Remodelling a nanobody against the FAD assembly factor SdhE

The target was SdhE from unclassified Xanthomonadales, possibly one domain of it: MTLAPNQLARLRWQCRRGTQELDAFLLRFMRHRAALASAAELAGFERLLACEDRDLQRWFLAYQTCPDRELGALVETIRALPQL

The starting binder was this nanobody of 126 residues: QVQLQESGGGLVAAGGSLRLSCAASGNFSSSNPMGWYRQAPGKERELVASILSDDDTGYADSVKGRFTISRDNAKNTVYLAMASLKPEDTAVYYCAARDPDDDDLVFGYEESMDYWGQGTQVTVSS

Co-folded model of the target and the binder:
């Protein structure tokens, strides 16, 4: 499913969390997956972006386990994507 | 500037294989990111496979494990090897490319692609 231009712009904006390392992780999804993603996969990413920055930092930067099974799987998928 | 031509489409039985080719001419090199799109009847065109300038590849979940994108830089040709084909893979397949000078971090949305082929029909019979 192809992202509409306004949906793309919104998701890019939501990846800007103010921490360079965290932003880089989230932008891996935009570069490598977003255009290939199903509607369900995109909805999962939107749920992830709706989480608090503190939680995202814990999961991505401090390697703490995400208690939500689906979000945790997505965090690990993003970690495995090639660096920017 | 860049012209793209798909070939290799056709009729194939479910479970079969095809290899699509996208030959590029003009000012084209391995620095041009490429993608294969498909459009099934009544559906939106969707990206199914991508290959970036660093040879990083990506696949839609619906084709992952069955389709393989590859590039032969000497021939300026990108391939889509399709295996274990299903009736839902029936579509017109298009290759598309983007100019390499853009540092856009988001790849593969349809409006950002600079060059398109005319498409090749793939029909998978049950």

The site was largely helical, with the target's hydrophobic Leu8, Met30, Ala35 and Leu36 lying among its basic Arg12, Arg31 and Arg33. All structures and binding outcomes here were computed, not measured. Numbering runs sequentially along each chain and follows no antibody scheme.

At the start, the binder's CDR3 loop reached the target's Pro5, Leu8, Arg12, Met30 and Arg31, while CDR2 hydrogen-bonded to His32 and Arg33. The framework joined in, its Leu47 resting on the target's Ala35 and Leu36 and its Asp61 pairing with Arg33. This nanobody was our first working design, meaning the best so far, against which each new variant was judged.

We began with Ser50Leu + Glu110Asn. In CDR2, Ser50 grazed the target's Leu36, and in CDR3, Glu110 grazed its Thr2. Versus the working design, this variant was predicted to be the weaker binder. It could not be placed reliably on the target. Leucine may have crowded a spot that suited a small serine, but either replacement could have been responsible.

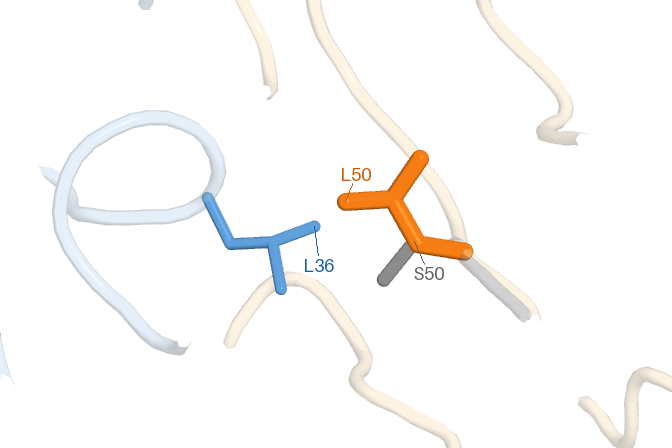
Ser50Leu is laid onto the earlier pose near the target's Leu36, with the old side chain gray, the new one orange and the target blue. Each close-up shows one of several predicted models, with close polar atoms joined by dashes; the text follows the consensus of the predictions, so the two can differ.

Next came Asp104Glu + Leu105Val in CDR3. Asp104 formed a salt bridge with the target's Arg12, and the backbone of Leu105 hydrogen-bonded to that of the target's Arg31. Here the pair lowered predicted binding. No dependable structure emerged, so we could only guess that the starting loop had been disturbed.

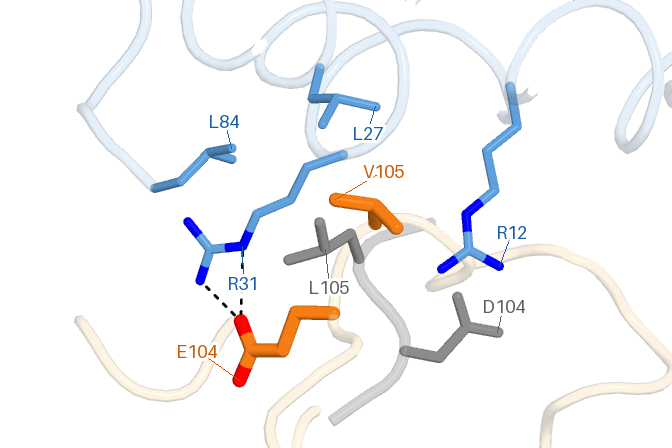
Asp104Glu + Leu105Val is shown with the target's Arg12, Leu27, Arg31 and Leu84.

Asp104Glu + Val106Trp lengthened the same acid and enlarged Val106, which lay against the target's Leu8, Arg12 and Met30. The computed verdict was neutral, and the working design stayed. Glu104 now paired with the target's Arg31 in place of Arg12, while Trp106 kept Leu8 and Arg12 but lost Met30. One arginine partner may have stood in for the other.

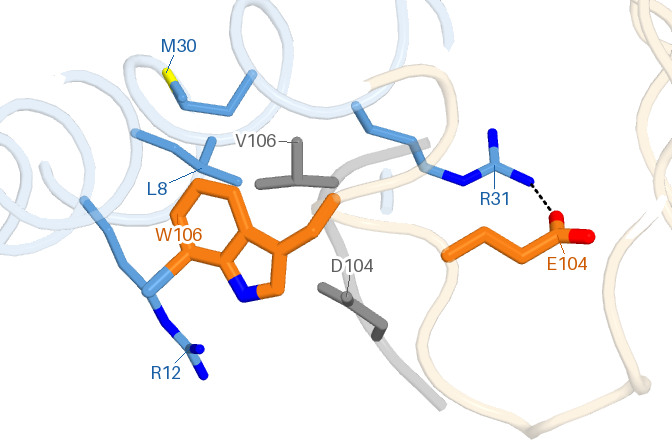
Asp104Glu + Val106Trp appears beside the target's Leu8, Arg12, Met30 and Arg31.

Gly108Tyr put a ring on a CDR3 residue that only brushed the target's Ala35. This variant was expected to bind less well than the working design, and its position on the target was uncertain. Glycine takes little room and allows unusual backbone angles, and the loop may have needed either property.

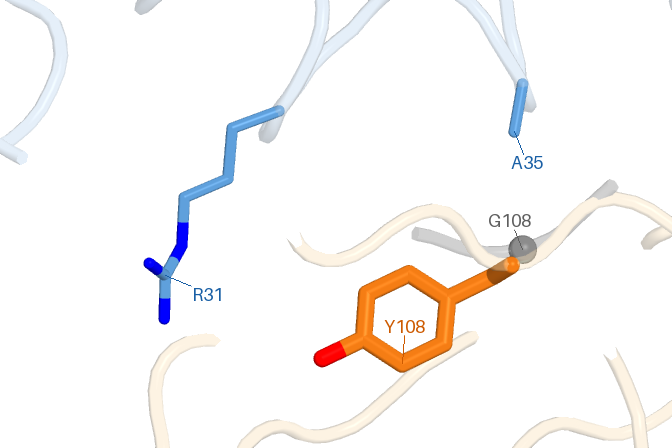
Gly108Tyr is shown near the target's Arg31 and Ala35.

Then Leu105Val was tried alone, at the residue whose backbone bonded to the target's Arg31. The replacement lowered modelled binding. There was no trustworthy pose to explain why, but valine by itself seemed not to suit the starting loop.

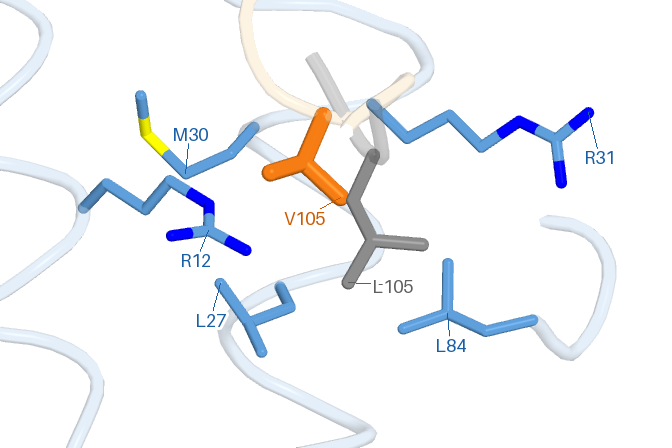
Leu105Val is drawn among the target's Arg12, Leu27, Met30, Arg31 and Leu84.

Tyr59Trp took us to CDR2, where Tyr59 made a backbone hydrogen bond with the target's Arg33. The prediction came out about even, so tyrosine stayed. Trp59 made the same bond, which suggested that this contact depended little on the side chain at position 59.

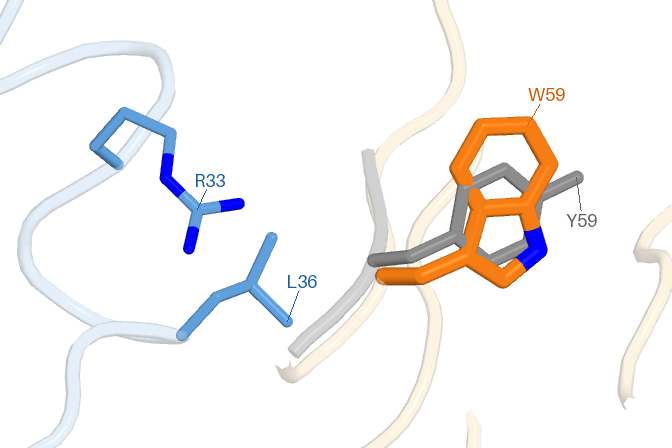
Tyr59Trp is shown next to the target's Arg33 and Leu36.

Leu105Val + Ser112Thr returned to CDR3, changing the leucine bonded to the target's Arg31 along with a serine that had no lasting target contact. Versus the working design, this was predicted to be a far stronger binder, and it became the new working design. Val105 now nestled against the target's Leu27 and Leu84, while Thr112 only skimmed Arg12. Elsewhere, the binder's Tyr109 picked up the target's Ala34 and Ala35, and the target's Leu8 gained contact with the binder's Glu111 while losing Val106.

Notice that threonine was all that separated this variant from Leu105Val alone. Both new residues branch next to the backbone, so together they may have favored a loop shape that fitted the hydrophobic surface better. Ser112Thr was never tried alone, so we could not say whether it needed the valine.

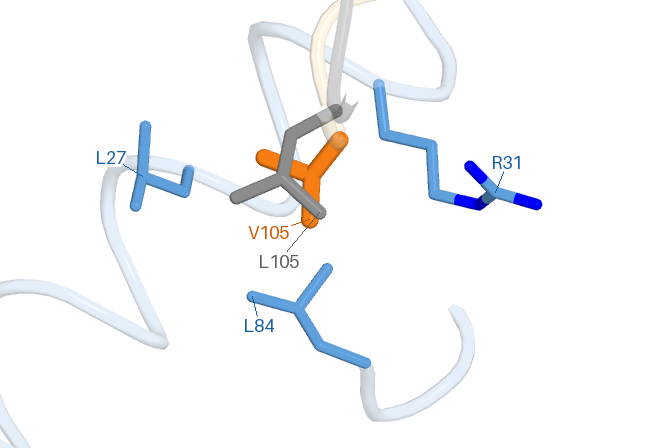
Leu105Val is shown with the target's Leu27, Arg31 and Leu84.

Phe107Tyr + Tyr109Pro changed two aromatic residues in that loop. The backbone of Phe107 bonded to that of the target's Met30, and Tyr109 lay across the target's Leu3, Leu8, Ala34 and Ala35. Here predicted binding fell sharply, and no reliable complex was found. Proline would have removed a broad ring from a hydrophobic patch and constrained the backbone, though the added hydroxyl at 107 could also have hurt.

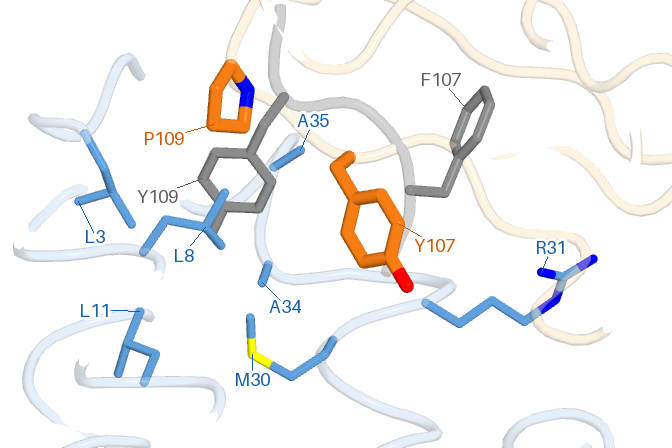
Phe107Tyr + Tyr109Pro is laid onto the earlier pose among the target's Leu3, Leu8, Met30, Arg31, Ala34 and Ala35.

In Tyr59Leu + Arg98Asp, the old tyrosine lightly touched the target's Arg33 and Leu36, and Arg98 of CDR3 sat near another positive charge, the target's Arg31. The computed verdict was a large loss. You might have expected an acid to do well beside that arginine, but there was no credible pose in which to look for a salt bridge. Perhaps Arg98 helped to support its own loop, or perhaps leucine fitted poorly at 59.

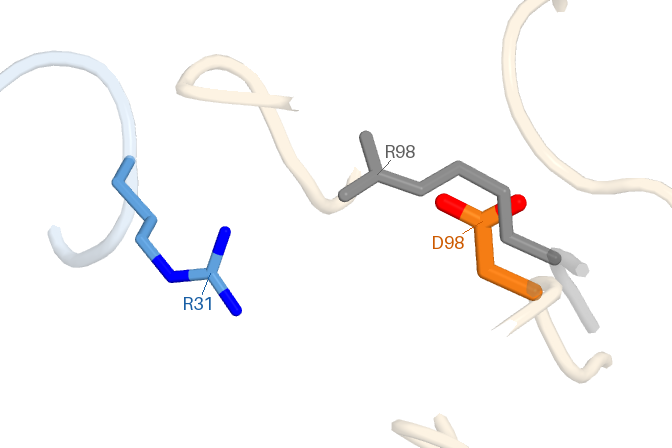
Arg98Asp is shown near the target's Arg31.

Leu52Gly + Gly58Pro lay wholly in CDR2, where Leu52 leaned on the target's Arg31 and Gly58 just reached its Leu36. This variant was modelled as a much weaker binder than the working design, with no settled placement. Glycine would have given up the contact with the arginine, and proline may have forced an awkward bend. We could not separate the two effects.

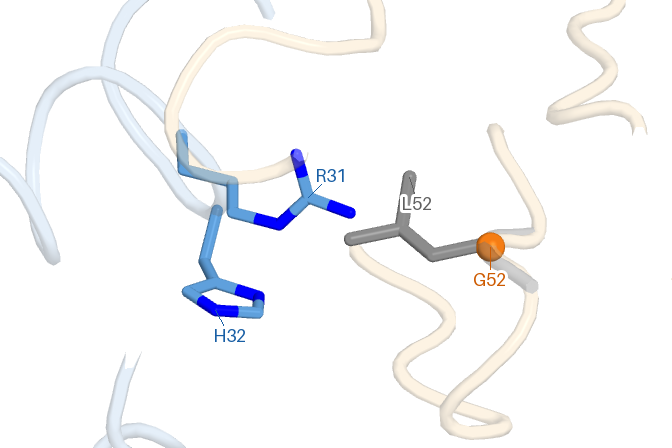
Leu52Gly is laid onto the earlier pose beside the target's Arg31 and His32.

Phe107Gln + Glu111Val altered the CDR3 residue whose backbone bonded to the target's Met30, and the glutamate resting on its Leu8. The pair greatly lowered expected binding and left the structure in doubt. Glutamine could in principle make the same backbone bond, so the phenyl ring may have mattered for positioning the loop. Equally, valine may have been too short to take the glutamate's place.

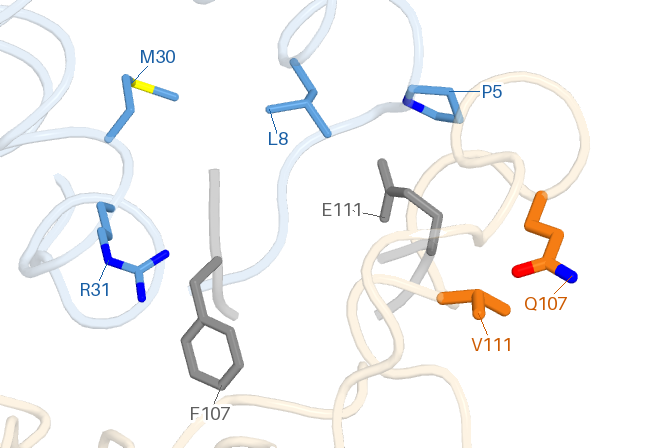
Phe107Gln + Glu111Val is laid onto the earlier pose with the target's Pro5, Leu8, Met30 and Arg31.

Ser50Asp + Arg98Tyr revisited the serine at the edge of the target's Leu36 and the arginine near its Arg31. The predicted verdict was a heavy loss, with no contacts we could trust. A charge beside a leucine may have been costly. Still, both variants that removed Arg98 had now fared badly, which hinted that it was useful despite the nearby like charge.

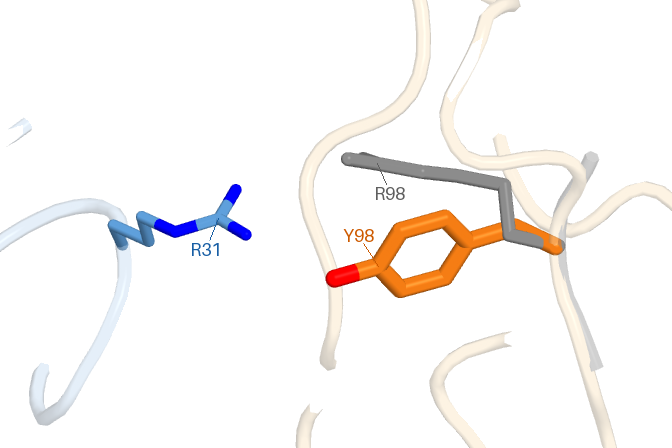
Arg98Tyr is laid onto the earlier pose near the target's Arg31.

Tyr109Phe removed just the hydroxyl from the ring covering the target's Leu3, Leu8, Ala34 and Ala35. Versus the working design, this variant was predicted to be the stronger binder, and it was carried forward. Phe109 kept all those partners and, in this model, also reached the target's Met30. With a single replacement, the credit was clear. The likely reason was that a wholly nonpolar ring suited these hydrophobic neighbors, where a hydroxyl would shed water for little return.

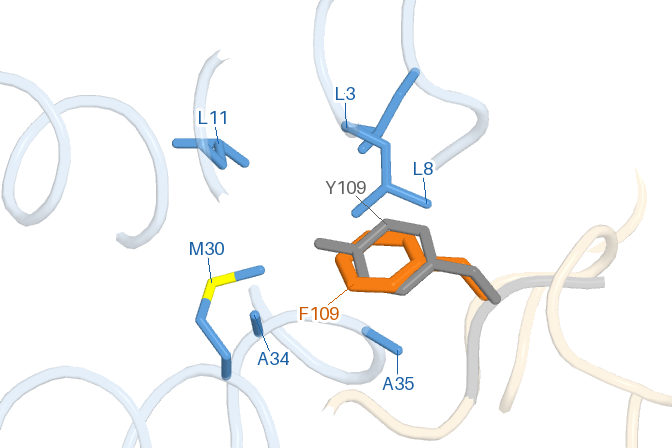
Tyr109Phe is shown among the target's Leu3, Leu8, Leu11, Met30, Ala34 and Ala35.

Gly108Ser + Phe109Trp enlarged both the glycine that brushed the target's Ala35 and the ring in that hydrophobic patch. Here computed binding dropped steeply, and the variant had no convincing pose. Tryptophan may have been too big for the space. Alternatively, the loop may have missed its glycine, as Gly108Tyr had already suggested.

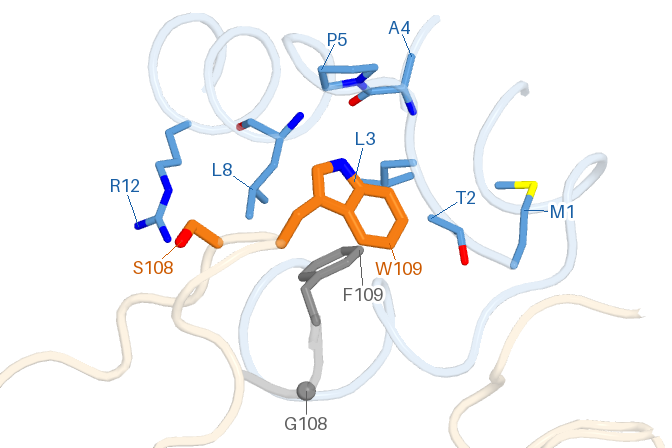
Gly108Ser + Phe109Trp is laid onto the earlier pose near target residues including Leu3, Pro5, Leu8 and Arg12.

Asp54Glu + Tyr59Met changed two CDR2 residues. Asp54 had no persistent contact with the target, and Tyr59 made its backbone bond with the target's Arg33. The predicted verdict was a gain, and both replacements entered the working design. Glu54 still had no regular partner and Met59 kept the same bond, while the framework's Arg45 gained a backbone hydrogen bond with the target's Thr2. The local contacts did not explain the result. A small shift in how the nanobody sat was possible, but neither replacement could be given the credit.

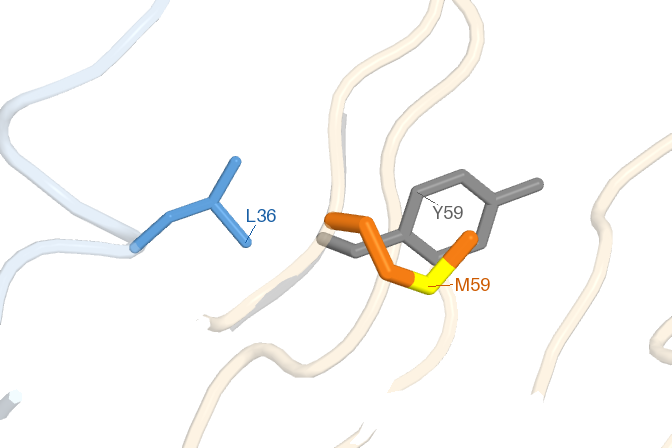
Tyr59Met is shown beside the target's Leu36.

In Phe109Leu + Thr112Lys, the old ring lay on the target's Leu3, Leu8, Ala34 and Ala35, and the threonine skimmed its Arg12. This variant was expected to bind far more weakly than the working design, and it could not be positioned with confidence. Leucine may have covered too little of the patch, while lysine would have removed the threonine's branching and brought a positive charge toward the arginine.

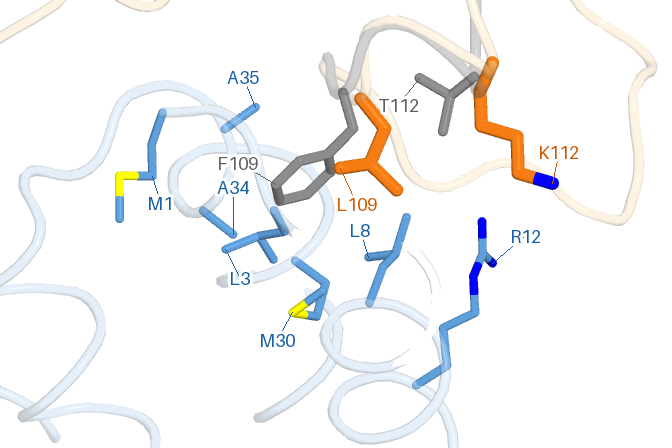
Phe109Leu + Thr112Lys is laid onto the earlier pose with the target's Leu3, Leu8, Arg12, Met30, Ala34 and Ala35.

The best design overall therefore carried Asp54Glu + Tyr59Met + Leu105Val + Tyr109Phe + Ser112Thr. It was predicted to bind far better than the starting nanobody, and its interface was modelled with confidence.

Its sequence was: QVQLQESGGGLVAAGGSLRLSCAASGNFSSSNPMGWYRQAPGKERELVASILSEDDTGMADSVKGRFTISRDNAKNTVYLAMASLKPEDTAVYYCAARDPDDDDVVFGFEETMDYWGQGTQVTVSS

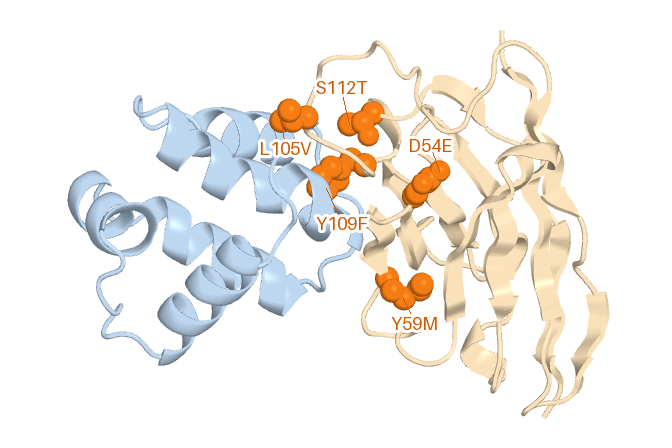
The whole final complex is shown with the target pale blue, the binder pale orange and the side chains that differ from the start as orange spheres.

So what did this target want from a binder? Above all, the predictions favored a CDR3 that laid nonpolar side chains on its hydrophobic surface. Phenylalanine did best at 109, over the target's Leu3, Leu8, Ala34 and Ala35. Valine at 105, against the target's Leu27, was favored only in company with threonine at 112. Around them, the binder's Val106 rested on the target's Arg12 and Met30, Phe107 bonded to the backbone of Met30 and leaned on Arg31, and Glu111 lay against Leu8.

The favored design also met the target's arginines with acids, pairing the binder's Asp104 with Arg12 and its Asp61 with Arg33. Its Leu47 and Leu52 supplied further nonpolar contact, while Asp56 hydrogen-bonded to the target's His32, and Glu44 and Arg45 to its Thr2. Position 59 kept its bond to the target's Arg33 as tyrosine, tryptophan or methionine.

The predictions argued against replacing the binder's Gly108. On the less certain evidence of paired replacements, they also argued against proline, leucine or tryptophan at 109, lysine at 112, proline at 58, a larger or charged residue at 50, and giving up Leu52, Arg98 or Phe107. What they favored in CDR3 was modest change that kept the glycine and the phenyl rings in place.